Target, a PhnB-like domain-containing protein from Janthinobacterium: MRIEPYLQFNGNCAQALDYYRQHLGGDNLCLMPYRGSPAQDQVKEDWYDKIMHGSVQLGSTMLMGSDGGCTEDGAKGMHGCSICLSVDTPAEAERVFSALARDGTIQMALEETFWAQRFGMLKDQFGVAWMINCEKKPA

Starting design, a 66-residue minibinder: SDAAADRLGRKMREWLVEQLREGGYSIEELRRALMSVMINFNFSPEQIRRQTALLARAYEAYRRSQ

A model of the two together, with the target as the first chain:
Amino acid sequence: MRIEPYLQFNGNCAQALDYYRQHLGGDNLCLMPYRGSPAQDQVKEDWYDKIMHGSVQLGSTMLMGSDGGCTEDGAKGMHGCSICLSVDTPAEAERVFSALARDGTIQMALEETFWAQRFGMLKDQFGVAWMINCEKKPA
Amino acid sequence: SDAAADRLGRKMREWLVEQLREGGYSIEELRRALMSVMINFNFSPEQIRRQTALLARAYEAYRRSQ
């Protein structure tokens, strides 16, 4: 059993997924625009190059997303959830936190806590909320 | 509406076959994209079942023609 997130972006899905590929060690980037797709007629011309469906493999997890149909709900952005990115070392936590925080908003600085070697929270430049966690090793 | 879902469904089946001929995407990628379309454009559960069955038939017909 596994869980694979599907994120709704509002026009920046391609940029977001490619950013995660570059900076989170992703592979198998897949970007399918509305142009030439079965859903082309469901969107306006200025949305044709936006993403009908996209995905990137991040370790054992596939992160998926789309630019919805340019609706009022899409313009409100993502709410009420966060992605927890678990990493194996404090150095990896520092690297990924810095990359995701670029042009974003830090909600909780990445620091050692009593439950984690590193923990921090941010909303990235694409509107995605992240928690970065490097657990303490068991005794 | 059912009529709008059926029109989009025909475009989905045509696109599926076109993409299979071009060979740029795996069947799993195409399946995920088509499910995304049905969800994002508010197909009812009944329409999702119907269009998924029709997509499966189109895929099987393509496979047999190879």

The site spans target strands bearing Y6, C30, M32, M52, H53 and S66, and a neighbouring stretch of loop and helix from Y34 to V43. Binder helix 1 lies against target P38, while helix 2 crosses the strands. All structures and outcomes here are computed, and none reflects a measured affinity. Each mutant is compared with the parent, the best design so far, and every mutation is in the binder.

## Mutant 1

Q: What does L8→Q/A33→D do?

A: It scores far below the parent. L8 in helix 1 rests on target P38 and Q42, and A33 in helix 2 sits against target M32 and H53. The mutant cannot be placed reliably. Burying a charge at 33 could be costly, but so could making 8 polar.

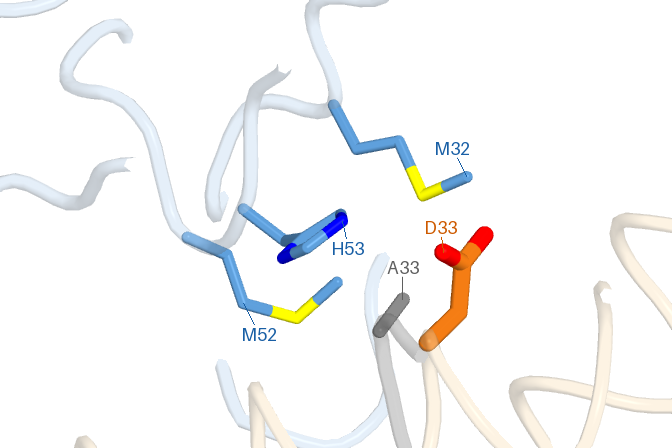
A33→D laid onto the parent's pose near target M32, M52 and H53, with the old side chain gray, the new one orange and target residues blue. In every panel, a dashed line is a polar contact in that particular model; the description keeps to bonds found in a majority of the models.

## Mutant 2

Q: How does W15→N/Y25→V fare?

A: It comes out behind in the prediction. In the parent, W15 of helix 1 covers target M32, S37, P38 and M52, and loop residue Y25 meets target C30 and M32. The new pose is uncertain, perhaps because smaller side chains cannot cover this largely nonpolar patch.

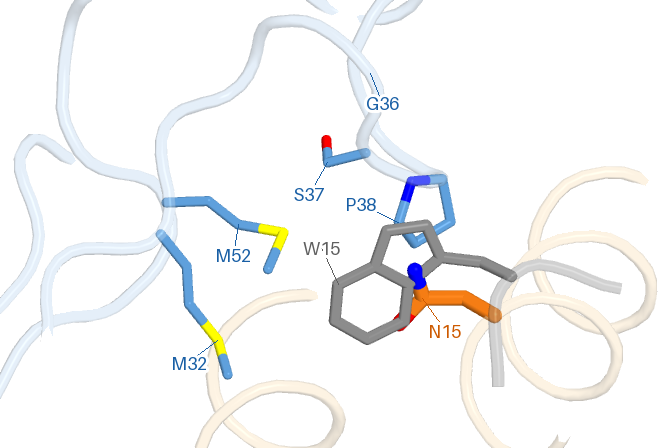
W15→N beside target M32, S37, P38 and M52.

## Mutant 3

Q: What follows from R32→G/F41→A in helix 2?

A: The pair is expected to hurt. R32 touches target M62 near the like-charged target R2, and F41 lies against target Y34, A39 and Q42. No dependable pose emerges. Losing the ring and putting a flexible glycine into a helix are both plausible costs.

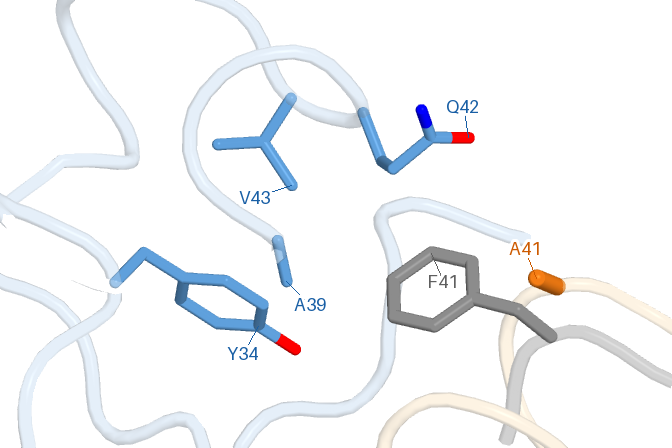
F41→A with target Y34, A39, Q42 and V43.

## Mutant 4

Q: How does A33→Y/L34→W compare with the parent?

A: It is inferior by the score. A33 fits against target M32 and H53, while its helix neighbour L34 only grazes target P38. Two bulky rings may crowd the interface, though the placement is too uncertain to show this.

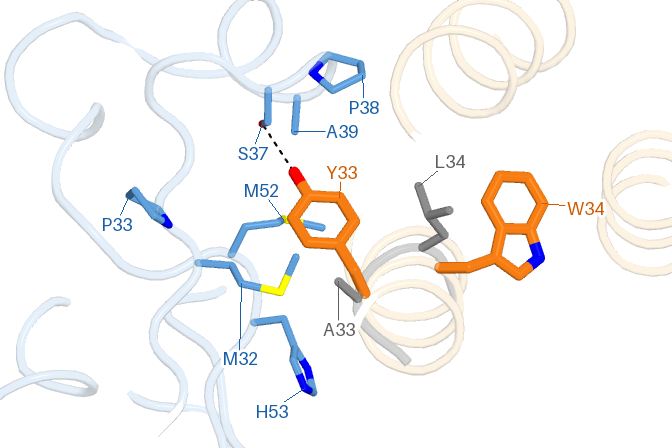
A33→Y/L34→W near target M32, P38, M52 and H53.

## Mutant 5

Q: What happens with the charge reversal K11→E in helix 1?

A: The score is about level, and the parent stays. Both side chains touch target P38, but a salt bridge with target D41 becomes a pairing of like charges. That bridge therefore seems to contribute little.

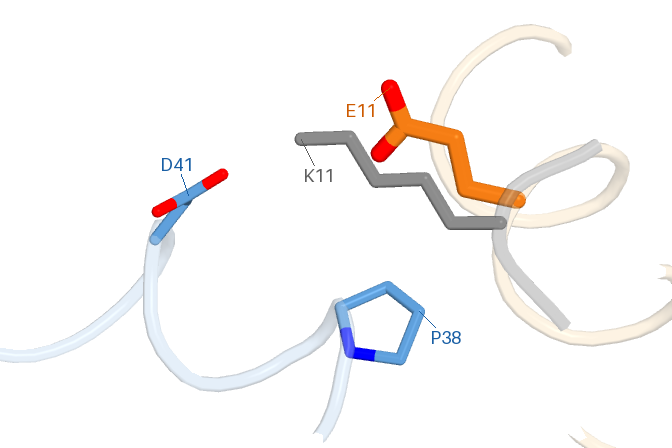
K11→E beside target P38 and D41.

## Mutant 6

Q: What is the effect of Y59→F in helix 3?

A: This mutant comes out ahead in the prediction and becomes the parent. Neither ring has a steady target contact. Elsewhere, W15 gains a hydrogen bond to the target G36 backbone, M12 reaches target M52 and R32 meets target H53, while the K11 salt bridge and some packing disappear. Removing the hydroxyl may alter how the helices settle, but no direct contact explains the gain.

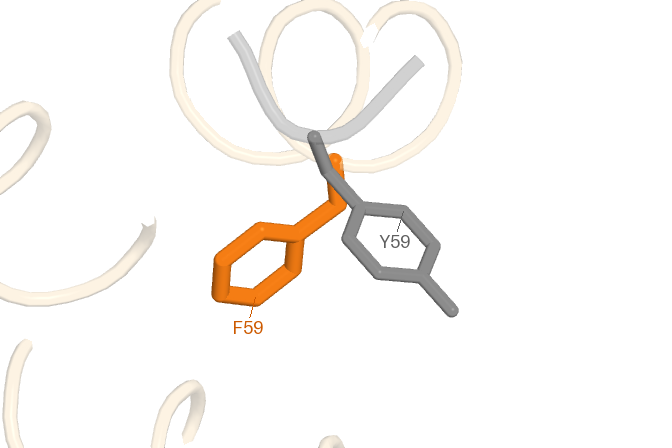
Y59→F, with no target residue close enough to draw.

## Mutant 7

Q: Where does L8→I/N40→E land?

A: It scores below the parent. I8 keeps target Q42 but loses target P38. In helix 2, E40 retains the hydrogen bond to target Y34 and drops the one to target S66. Either the altered branching at 8 or the longer, charged side chain at 40 could be responsible.

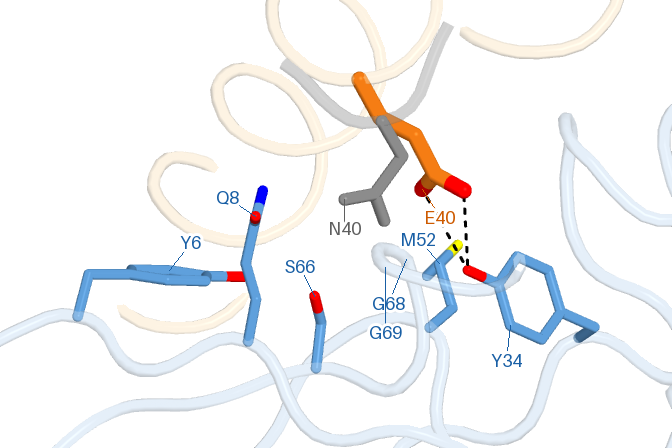
N40→E among target Y6, Q8, Y34, S66 and G68.

## Mutant 8

Q: What does K11→D/E29→N do?

A: It is expected to help, and both mutations are carried forward. Position 11 still touches target P38. In helix 2, E29 met only target C30, whereas N29 also lies against target H53 and hydrogen-bonds to target H53 and S55. A short amide that both donates and accepts hydrogen bonds plausibly suits this spot, although neither mutation is tested alone.

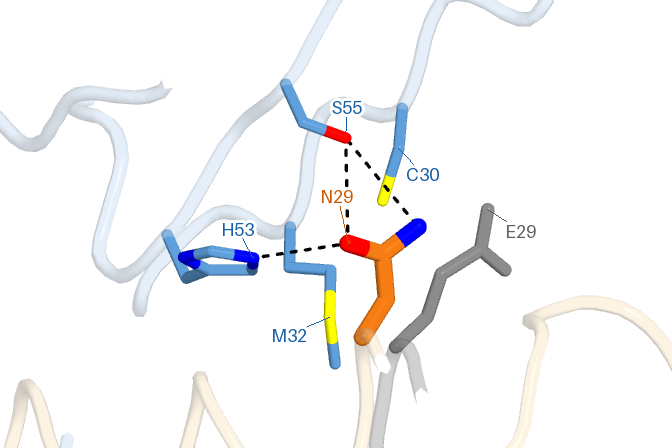
E29→N with target C30, M32, H53 and S55.

## Mutant 9

Q: How does L8→N/Y25→F fare?

A: The prediction puts it far behind. The parent's L8 contacts target P38 and Q42, and Y25 hydrogen-bonds to the target L31 backbone while resting on target C30 and M32. The mutant has no trustworthy pose. Lost nonpolar contact at 8, the missing hydroxyl at 25, or both may matter.

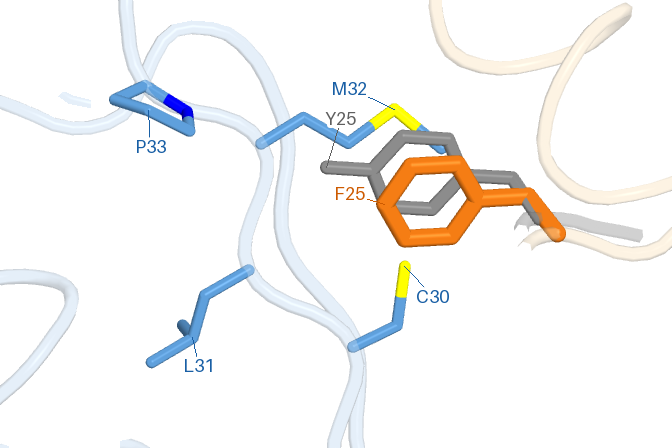
Y25→F beside target C30, L31 and M32.

## Mutant 10

Q: What comes of R32→H?

A: It scores about the same and is not kept. Histidine preserves contact with target H53 and M64 but gives up the salt bridge to target E4, which suggests that this charge pair is dispensable.

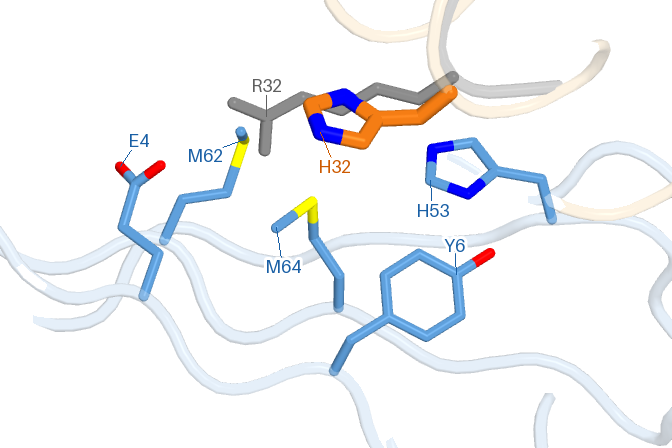
R32→H near target E4, H53 and M64.

## Mutant 11

Q: How does M12→F/N29→Y compare?

A: By the score, it is far inferior. In helix 1, F12 adds target M52 to the existing contact with target P38. Y29 reaches target M32 and bonds to the target C30 backbone, but the hydrogen bonds to target H53 and S55 vanish. Their loss may outweigh the added packing, or F12 may fit poorly.

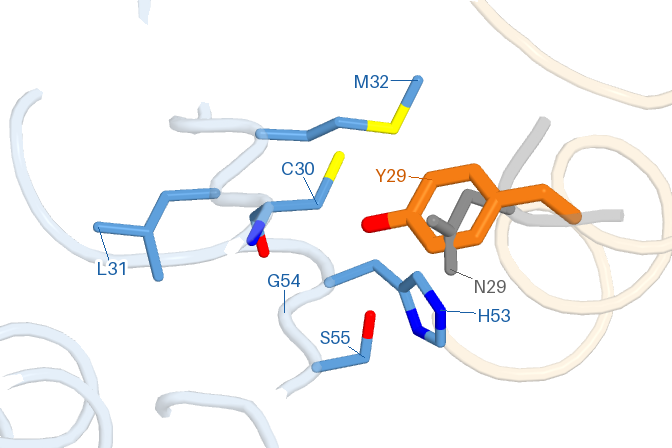
N29→Y with target C30, M32, H53 and S55.

## Mutant 12

Q: What happens with L8→A/R32→F?

A: The mutant scores below the parent. A8 no longer reaches target P38 or Q42. F32 loses the salt bridge to target E4 while spreading over target Y6, H53, M62 and M64. Since histidine shed that bridge harmlessly, the shortened side chain at 8 or the bulkier ring at 32 is a likelier cause.

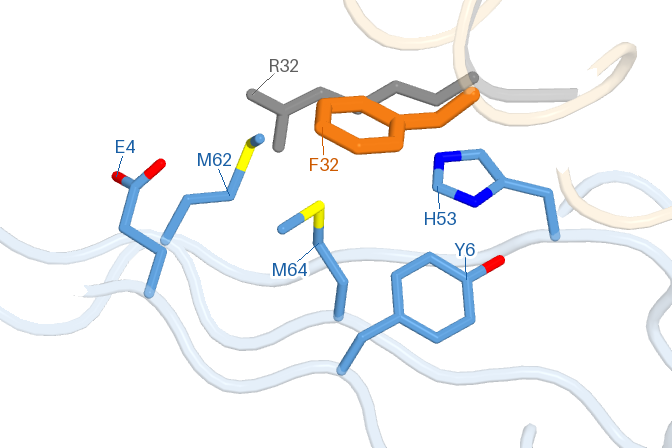
R32→F among target E4, Y6, H53, M62 and M64.

## Mutant 13

Q: What is the effect of L8→F/Y25→W?

A: It is expected to hurt badly. F8 meets target A39 instead of P38 and Q42. W25 lies along target C30, L31 and M32 without tyrosine's backbone hydrogen bond. Shape may count for more than hydrophobic bulk at one or both positions.

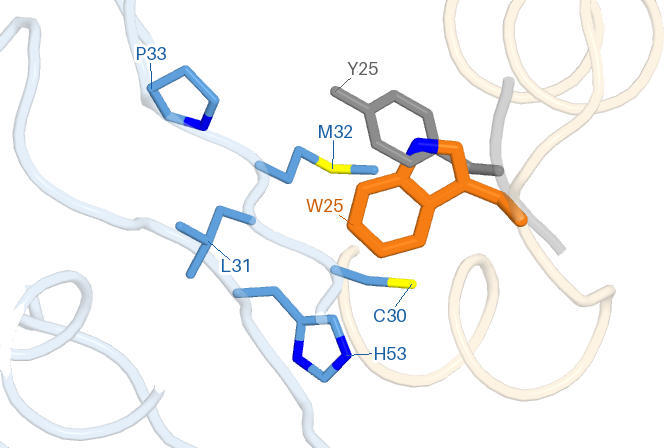
Y25→W beside target C30, L31, M32 and H53.

## Mutant 14

Q: Where does M12→Q/W15→F land?

A: It comes out far behind in the prediction. M12 and W15 share target P38 in the parent, and W15 also covers target M32, S37 and M52 and bonds to the target G36 backbone. Phenylalanine lacks the indole NH and glutamine is more polar than methionine, but without a reliable pose these remain possible causes only.

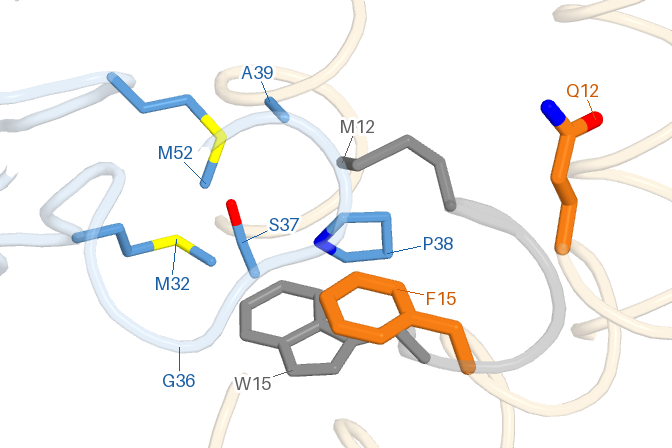
M12→Q/W15→F laid onto the parent's pose near target M32, G36, P38 and M52.

## Mutant 15

Q: What does R32→K/A56→D do?

A: It scores above the parent and replaces it. K32 keeps target H53 and M64 without the salt bridge to target E4. Position 56, in helix 3, has no steady target contact before or after. N40 gains a hydrogen bond to target S66, and V37 leaves target A39. The new bond may contribute, but the contacts do not reveal which mutation helps.

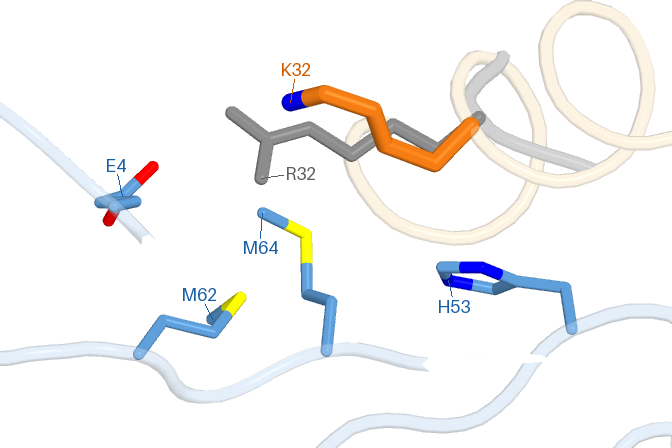
R32→K near target E4, H53, M62 and M64.

## Mutant 16

Q: How does N29→E/K32→R fare?

A: Restoring these starting residues is expected to hurt. E29 touches only target C30, losing the hydrogen bonds to target H53 and S55. R32 keeps target H53 and trades target M64 for M62. The result fits a preference for asparagine at 29, though position 32 may share the blame.

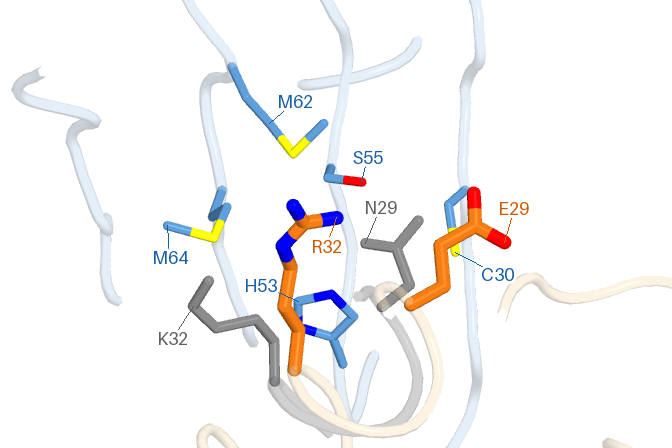
N29→E/K32→R with target C30, H53, S55, M62 and M64.

## Mutant 17

Q: What follows from M12→F/K32→Y?

A: The pair scores far below the parent. F12 touches target P38 and M52 as methionine did, and Y32 adds target Y6 to H53 and M64. However, L8 loses target Q42 and W15 loses its bond to target G36, so the added bulk may displace helix 1.

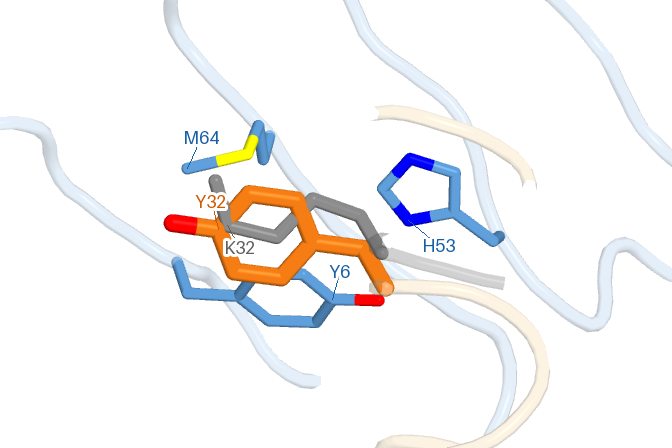
K32→Y beside target Y6, H53 and M64.

## Mutant 18

Q: How does E28→K/F41→D in helix 2 compare?

A: The prediction is roughly a tie, so the parent stays. K28 turns a like-charge pairing with target E4 into a salt bridge and touches target M62, though it nears target R2. The binder's D41 keeps target Q42 but loses target Y34, V43 and G69. A gain may offset a loss, or neither may matter much.

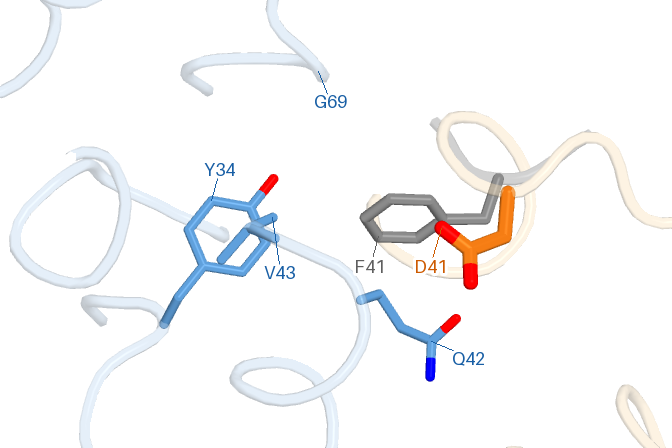
F41→D with target Y34, Q42, V43 and G69.

## Mutant 19

Q: What comes of L30→V in helix 2?

A: It is inferior by the score. L30 only brushes target M32, and V30 has no lasting target contact. N40 also loses its bond to target S66, while M12 and V37 pick up target A39. Valine's weaker helix preference or altered packing within the binder could explain the shift.

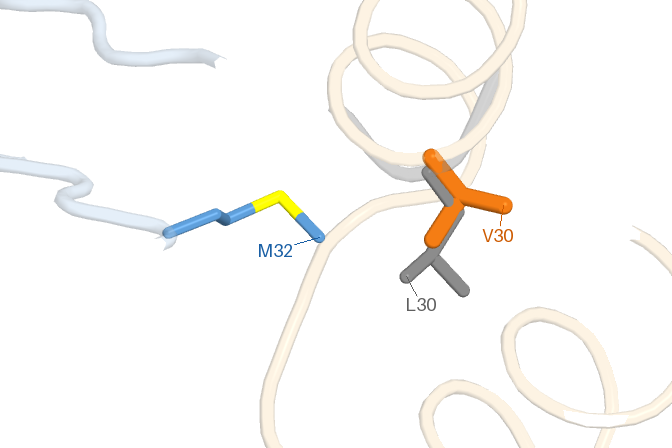
L30→V near target M32.

## What this target wants

The best design is mutant 15, which carries K11→D/E29→N/R32→K/A56→D/Y59→F. It scores far above the start, and its predicted interface is confident.

Its sequence: SDAAADRLGRDMREWLVEQLREGGYSIENLRKALMSVMINFNFSPEQIRRQTALLDRAFEAYRRSQ

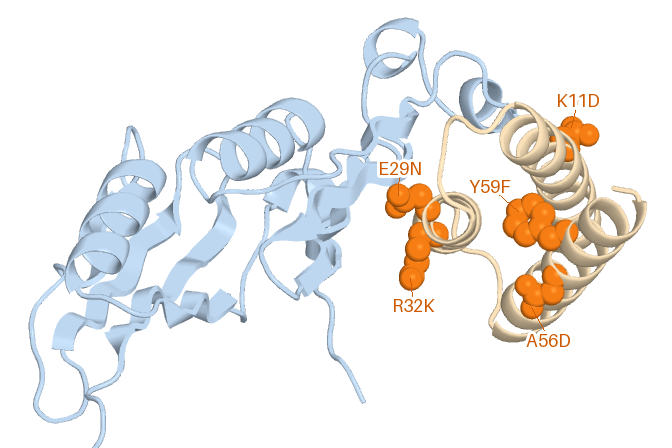
The whole final complex, with the target pale blue, the binder pale orange and side chains that differ from the start as orange spheres.

The predictions favor nonpolar cover for target P38, M32 and M52, supplied by binder L8, M12, W15, Y25 and V37, with W15 also bonding to the target G36 backbone. Along helix 2, they favor a short amide at 29 for target H53 and S55, leucine at 30, a small residue at 33, and neutral hydrogen-bonding side chains at 36 and 40 near target Y6 and S66. Lysine, arginine or histidine can serve at 32 against target H53 and M64. F41 covers target Y34 and V43, though aspartate is tolerated there alongside K28. Away from the interface, phenylalanine is preferred to tyrosine at 59.

The predictions argue against replacing L8, shrinking W15, swapping Y25, or introducing large aromatic rings at 12, 29, 32 or 33. These warnings come from paired mutations, so each is tentative for any single position. Overall, close fit and well-placed hydrogen bonds appear to matter more than extra bulk or salt bridges to target E4 and D41.